# A nanobody against DNA primase, swap by swap

Our target was DNA primase from Eubacteriales, possibly a single domain of it: MKSCRLCKEDYDEVKRLLSMERVAEFYGYKVQRGRVCLCPFHKDTHPSMKIYPDGKGFYCWSCGAGGDVVKFVGLLFGLGNREACLKLIDDFSLPIKTEGLTYREKRERQDRQNRYRKLRKFQEEAHSILWEYWKLLCNAAQQYSSPHFDEAMQELSIVEYWLECLKECPEEYYADRKAVRKLGEIERRIAGWDDFA

The starting nanobody, numbered sequentially rather than by an antibody scheme, was: EVQLQESGGGLVQAGGSLRLSCAASGRTDGILSIGWFRQAPGKEREFVAEIISVGGVTYYADSVKGRFTISRDNAKNTVYLQMNSLKPEDTAVYYCAALADGSEDFAYWGQGTQVTVSS

The predicted pose of the binder on its target:
Amino acid sequence: MKSCRLCKEDYDEVKRLLSMERVAEFYGYKVQRGRVCLCPFHKDTHPSMKIYPDGKGFYCWSCGAGGDVVKFVGLLFGLGNREACLKLIDDFSLPIKTEGLTYREKRERQDRQNRYRKLRKFQEEAHSILWEYWKLLCNAAQQYSSPHFDEAMQELSIVEYWLECLKECPEEYYADRKAVRKLGEIERRIAGWDDFA
Amino acid sequence: EVQLQESGGGLVQAGGSLRLSCAASGRTDGILSIGWFRQAPGKEREFVAEIISVGGVTYYADSVKGRFTISRDNAKNTVYLQMNSLKPEDTAVYYCAALADGSEDFAYWGQGTQVTVSS
């Protein structure tokens, strides 16, 4: 079941309450004399996007982008019409009732979910790297004659600490630039591992 | 050994956007991370953003968080800095820099690209 429903009347009300000029300027696109501005949808060195009065929308003669205020926001932020309309309602605090999450709330929820996915993927990758290195070090530590014995004696406790940190406080590990860079060094060390000196 | 070439700088009005590119060439297999730094006239060079090879983990300076996005093209040894909602205080020469395996500091630097944000 969808969390927010908009009807044609809601879209029409958004378009009535917001001029294309006001929307363009709100999002940082100065409307110049002659009702033109730089087009945000292609690399534009001269104003090529026409801003029409009375809610008529916009059109860029250079790249062909055009539509109403809802389409403009949709193109600007990569949103479908529903989400663009919700964003306009929220950003301009329009007196339009919606059921479910506002655009800001829905975006915040999506951002939290994306952060969790990135964190979990990192945690799996980091664990794989540290675990492989730990196994190599453990094997080397059992054999005084190993060419890696000294490395194992120096690095085992550090690697075990990082494995514990990854398990107990993965967000803090992820935020530690030096620790994350060290994983790159370890990954390369594993790739170059040679049991012969 | 590693050569870095920035591009994409220019003049833009406040509120506008630019996309900077950093193309890496040479012995790139030892790069742990690529970062962007900037230096305004009369100021110290400052950190802007970094992307780390493991996991593609990204970090940002507080002054640009939410407005700038660092990304990497898996195929091209190229790192991008997408700069949105630009402000006059973002005016600076932007440098990309590479952190190599075994180093604690960014050792490889590009020549810089000028970004000018007019009010």
């Amino acid at each position: 079941m969808k969390s927010c429903r908009l009807c044609k009347e809601d879209y029409d009300e958004v378009k009535r309450l917001l001029s294309m000029e006001r929307v363009a300027e709100f999002y940082g696109y100065k409307v110049q004399r002659g009702r033109v501005c730089l087009c945000p949808f292609h690399k534009d060195t001269h104003p090529s996007m026409k801003i029409y009065p009375d809610g008529k929308g916009f059109y860029c003669w250079s790249c062909g982008a055009g539509g109403d205020v809802v389409k403009f926001v949709g193109l600007l932020f990569g949103l479908g019409n529903r989400e663009a309309c919700l964003k306009l309602i929220d950003d301009f605090s329009l007196p339009i009732k919606t059921e479910g999450l506002t655009y800001r709330e829905k975006r915040e929820r999506q951002d939290r979910q994306n952060r969790y996915r990135k964190l979990r993927k990192f945690q799996e990758e980091a664990h794989s790297i540290l675990w492989e290195y730990w196994k190599l070090l453990c094997n080397a530590a059992q054999q005084y004659s190993s060419p890696h014995f000294d490395e194992a004696m120096q690095e085992l406790s550090i690697v075990e600490y990082w494995l514990e940190c990854l398990k107990e406080c993965p967000e803090e590990y992820y935020a530690d630039r030096k620790a994350v860079r060290k994983l790159g060094e370890i990954e390369r060390r594993i790739a170059g591992w040679d049991d012969f000196a | 050994e590693v050569q870095l070439q920035e591009s994409g700088g220019g003049l833009v009005q406040a509120g506008g956007s630019l996309r900077l590119s950093c193309a890496a060439s040479g012995r790139t297999d030892g790069i742990l991370s690529i970062g962007w730094f900037r230096q305004a006239p009369g100021k110290e060079r400052e950190f802007v953003a970094e992307i780390i090879s493991v996991g593609g983990v990204t970090y940002y300076a507080d002054s640009v968080k939410g407005r700038f996005t660092i990304s990497r093209d898996n195929a091209k040894n190229t790192v991008y800095l997408q700069m949105n909602s630009l402000k006059p205080e973002d005016t600076a020469v932007y440098y990309c820099a590479a952190l190599a395996d075994g180093s604690e500091d960014f050792a490889y630097w590009g020549q810089g690209t000028q970004v000018t944000v007019s009010s």

Every structure and every effect on binding described here came from a predictive model, and none was measured at the bench.

## Around the target's R177 and R181

We began with the binder swaps S33->K/Y59->S/F106->I, and this mutant came out far behind the starting design in the prediction. In the starting binder, Y59 of CDR2 had hydrogen-bonded to the backbone of target Y174 and rested against target A175 and R177, while S33 and F106 only grazed target R181. The mutant could not be placed on the target with confidence, so there were no new contacts to read. Losing the tyrosine may have hurt, as may putting a lysine near an arginine, but we could not separate the causes.

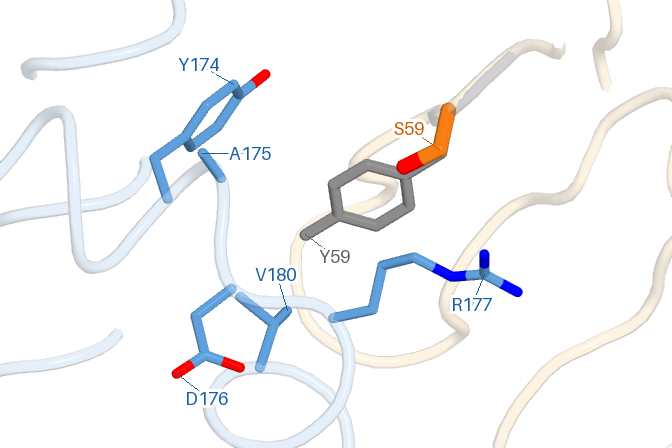
The binder's Y59->S swap, laid onto the earlier pose, with the old side chain gray, the new one orange and target residues including Y174, A175 and R177 blue. These views use one predicted model apiece and draw its polar contacts as dashes; some don't hold up in repeat predictions, and the text doesn't count them.

Next came L32->N in the binder's CDR1, which came out ahead in the prediction. Leucine had leaned on target G184 and E185. Asparagine instead settled against target R181 and hydrogen-bonded to its backbone, suggesting that a small polar group suited this exposed stretch of helix. The neighbours adjusted too: binder S53 gained a hydrogen bond to target R188 as the backbone of binder D29 lost one, and binder V54 met target V180 and G184. This mutant became the running best.

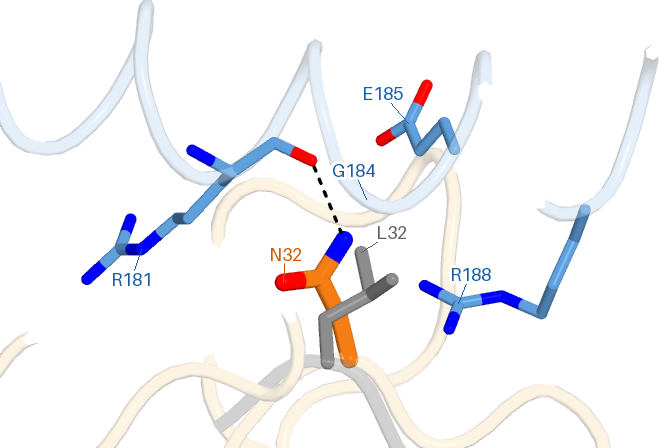
The binder's L32->N swap beside target R181, G184, E185 and R188.

With N32 in place, the binder swap Y59->Q came out behind the running best. Glutamine can form hydrogen bonds, but it lacks the broad ring that had lain against target A175 and R177 and held a hydroxyl toward the Y174 backbone. That was a plausible cause, although no reliable pose emerged to check it.

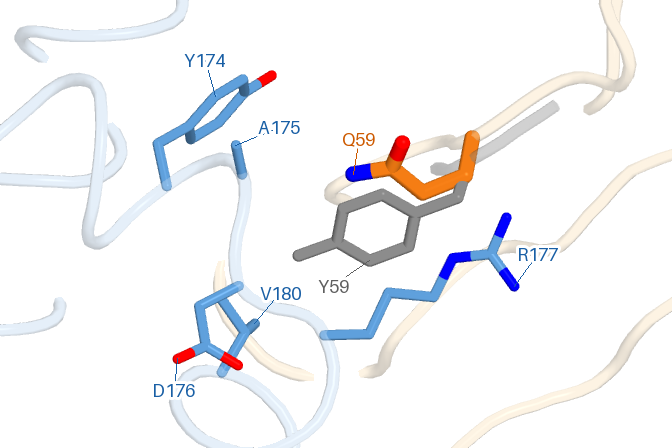
The binder's Y59->Q swap near target Y174, A175 and R177.

## Along the target's E185 and R188

What about S53->E in the binder? The prediction put it behind. Serine's hydrogen bond to target R188 became a salt bridge, which sounds like a gain, so the contacts did not explain the result. Perhaps a further acid had little to offer an arginine already paired with binder D101.

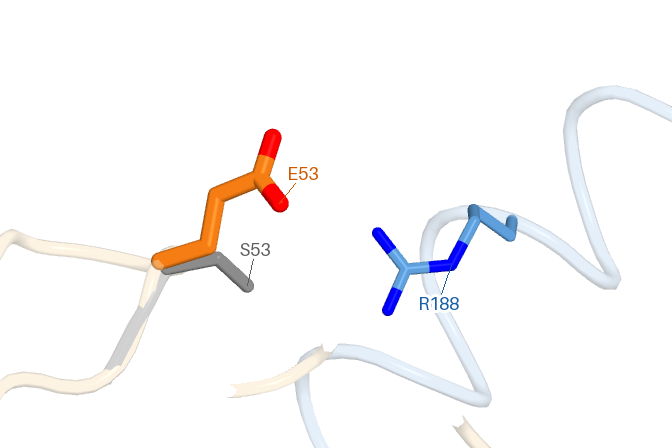
The binder's S53->E swap at target R188, with the old binder laid onto the new pose.

The binder mutant N32->H/G55->F/D101->N came out far behind, with no dependable pose. In the running best, N32 bonded to the backbone of target R181, G55 just brushed target E125, and D101 formed a salt bridge with target R188 despite lying near the like charge of target E185. Disturbing the polar contacts may have been costly, but no single swap could take the blame.

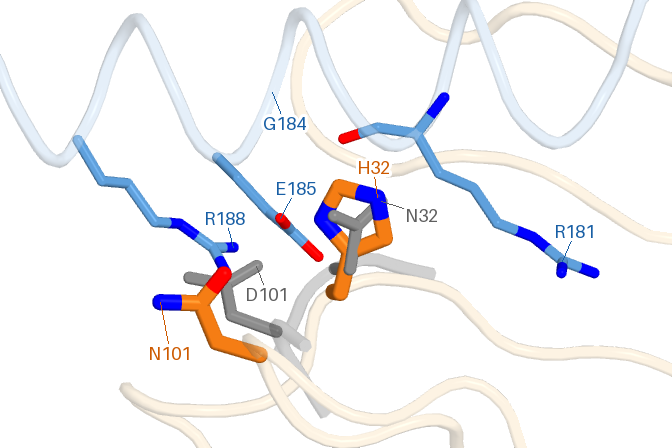
The binder's N32->H and D101->N swaps among target R181, G184, E185 and R188.

In the binder's CDR3, G102->L finished behind in the prediction. Both glycine and leucine made a hydrogen bond from their backbone to target E185, and the larger side chain added no contact. The contacts left the loss unexplained, though the loop may have benefited from glycine's flexibility.

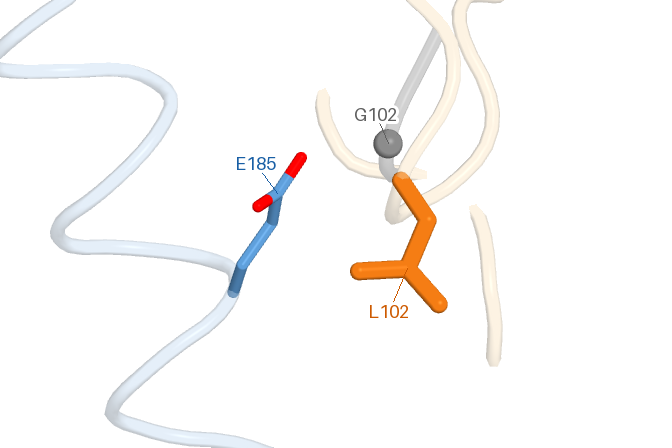
The binder's G102->L swap next to target E185.

The binder swap L99->I came out about level with the running best. Either side chain lay against target R181, whose long hydrocarbon stem apparently accepted both shapes. Binder N32 picked up a hydrogen bond to target R188 without any clear benefit, and L99 stayed.

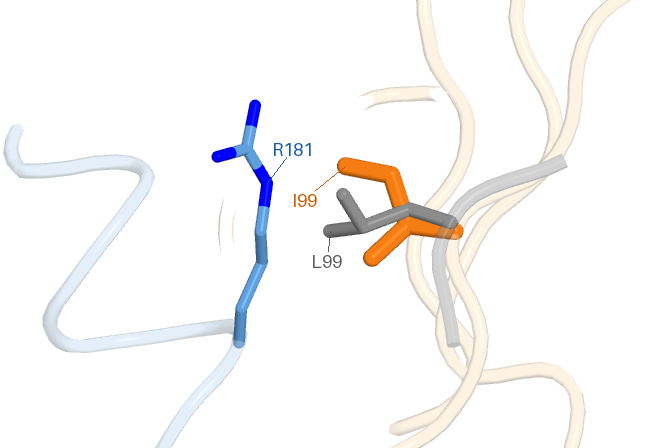
The binder's L99->I swap alongside target R181.

## CDR2 and the target surface from Y174 to R188

Then we had S53->D/V54->K/Y59->P, all in the binder's CDR2, and the combination came out behind. D53 traded serine's hydrogen bond to target R188 for a salt bridge. K54 gave up valine's contact with target V180, kept L183 and G184, reached I129, and formed salt bridges with target E125 and E187. P59 still touched target R177 but lost A175 and the bond to the Y174 backbone.

Elsewhere, binder N32 lost its bond to the backbone of target R181, binder V57 left target F122, and binder D101 no longer nestled against target R188. The new charge pairs apparently did not make up for all that.

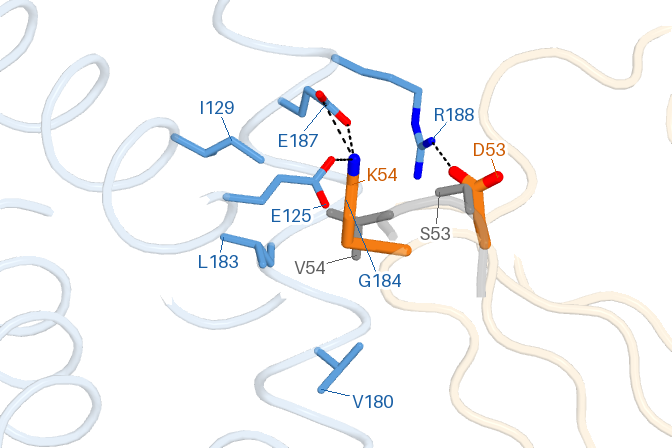
The binder's V54->K and S53->D swaps with target E125, I129, L183, E187 and R188.

On its own, the binder swap Y59->K landed far behind in the prediction, and the model found no convincing placement. Lysine removed the ring and hydroxyl that had engaged target Y174, A175 and R177. It also brought a positive charge toward target R177 and K178, which might explain why it fared worse than glutamine.

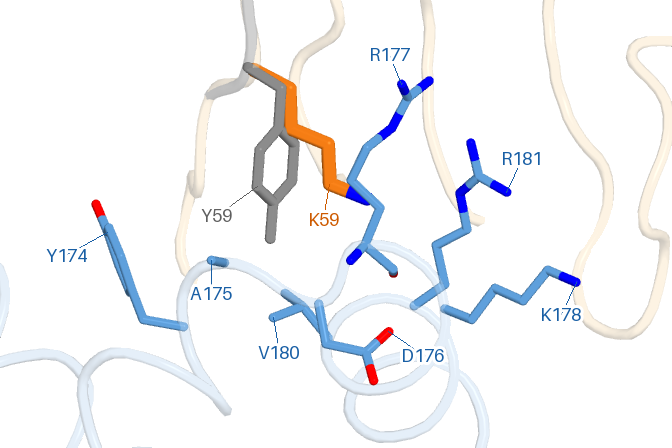
The binder's Y59->K swap, laid onto the earlier pose, near target Y174, R177, K178 and R181.

For the binder mutant S53->T/V54->K/L99->D, the outcome was a place far behind the running best. The original residues had bonded to target R188 (S53), covered target V180, L183 and G184 (V54), and rested on target R181 (L99). The new pose was too uncertain to interpret. Putting charges in place of hydrophobic contacts was a possible cause, but none of these swaps was tried alone.

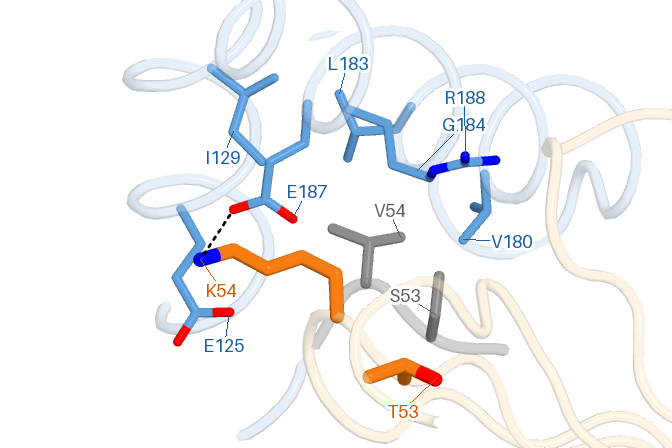
The binder's V54->K and S53->T swaps with target V180, L183, G184 and R188.

Back at binder position 59, Y59->W came out behind. Tryptophan lay against target R177 and V180, and the backbone of binder G55 gained a hydrogen bond to target E125. However, tyrosine's bond to target Y174 and its contact with A175 were gone. An aromatic ring seemed to do only part of the job without that hydroxyl. The running best still carried L32->N alone.

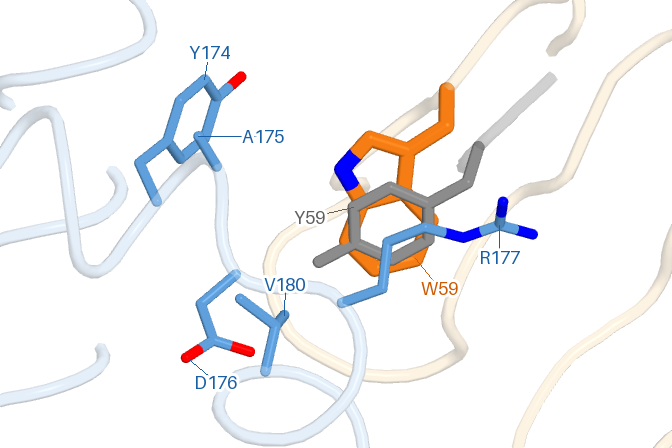
The binder's Y59->W swap beside target Y174, A175, R177 and V180.

## The target helices bearing F122 and R181

The binder swap G55->L came out ahead in the prediction. Glycine, having no side chain, had scarcely reached target E125, whereas leucine pressed against both F122 and E125. The likely gain was nonpolar contact with the phenylalanine and the stem of the glutamate. L55 joined N32 in the running best.

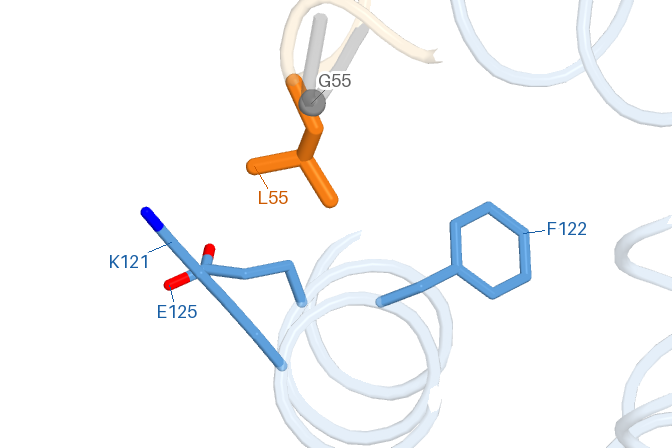
The binder's G55->L swap by target K121, F122 and E125.

Made on that design, S33->F in the binder's CDR1 fell far behind. Serine had only skimmed target R181, and with phenylalanine there was no trustworthy pose. Together with the earlier mutant containing S33->K, this suggested little room for a large side chain here. A faint contact evidently did not always mean free space.

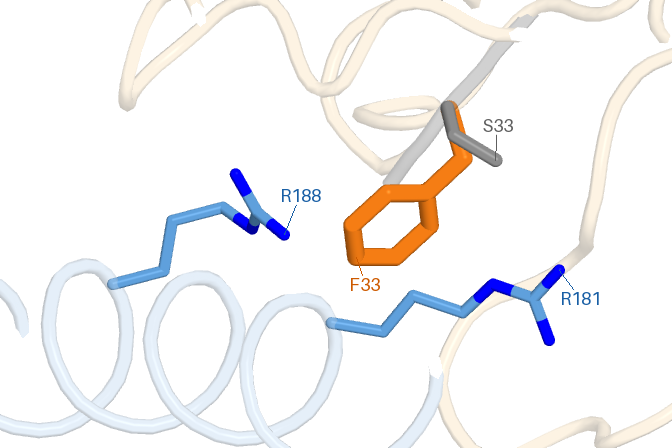
The binder's S33->F swap, laid onto the earlier pose, with target R181 and R188.

The binder's V54->T came out neither clearly ahead nor behind. Valine had touched target V180, L183 and G184. Threonine, similar in size but polar, sat against target G184 and E187 and hydrogen-bonded to R188. Meanwhile, binder S53 lost its own bond to that arginine, and binder L55 reached target L183. Gains and losses seemed to cancel, and the running best kept its valine.

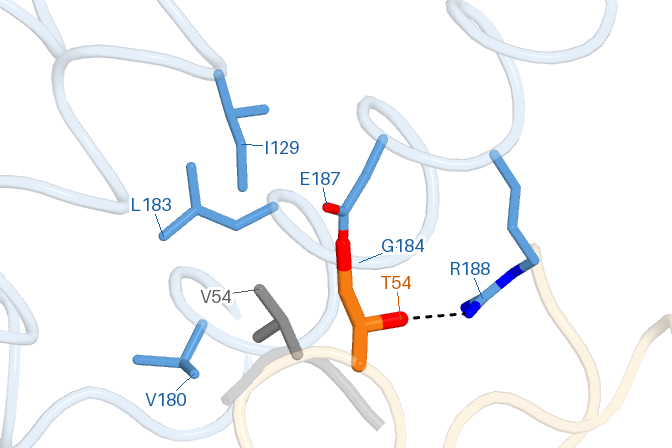
The binder's V54->T swap among target V180, L183, G184, E187 and R188.

With D29->S/S53->L/V54->T, the binder came out ahead in the prediction and became the running best. Position 29 had no lasting target contact before or after. L53 surrendered serine's bond to target R188 and found no steady partner. T54 left target V180 and L183, stayed against G184, and this time hydrogen-bonded to E187, while binder L55 extended onto target A126 and I129. Since V54->T alone had been level, the gain presumably involved one or both of the other swaps, perhaps through a reseating of CDR2.

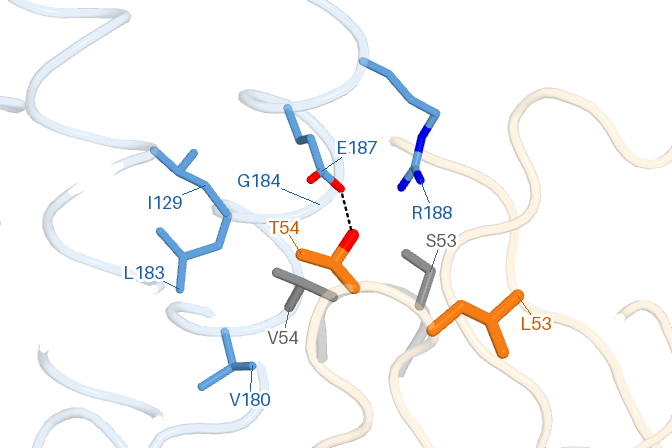
The binder's V54->T and S53->L swaps with target I129, G184, E187 and R188.

## The whole interface

That mutant was the best overall. It carried D29->S/L32->N/S53->L/V54->T/G55->L, had a confidently modelled interface, and came out far ahead of the starting design in the prediction.

Its sequence was: EVQLQESGGGLVQAGGSLRLSCAASGRTSGINSIGWFRQAPGKEREFVAEIILTLGVTYYADSVKGRFTISRDNAKNTVYLQMNSLKPEDTAVYYCAALADGSEDFAYWGQGTQVTVSS

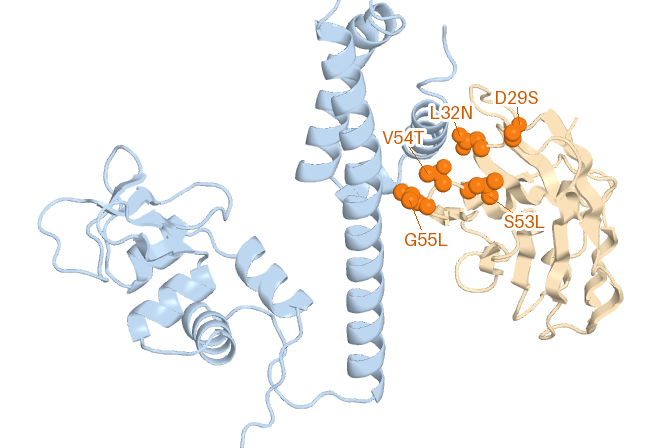
The whole final complex, with the target pale blue, the binder pale orange and the side chains that differ from the start as orange spheres.

So what did this target want from a binder? The predictions favored tyrosine at binder position 59, with its ring against target A175 and R177 and its hydrogen bond to the Y174 backbone. They favored a small polar side chain, asparagine, at 32 for the backbone of target R181, and a hydrophobic one, leucine, at 55 for the target helix from F122 to I129. Binder position 54 accepted compact valine or threonine, and 99 accepted leucine or isoleucine.

Around these, binder E50 paired with target R177 and R181, binder D101 paired with target R188, and binder F47, I52 and V57 supplied nonpolar contact. None of them was swapped alone, so their importance rested on the modelled structure.

The predictions went against replacing binder Y59, especially with lysine, and against bulk at 33, leucine in place of G102, and an acid at 53. Added salt bridges never put a mutant ahead. What the predictions favored was keeping the existing charge pairs, hydrogen-bonding to the target's backbone, and extending hydrophobic contact from CDR2.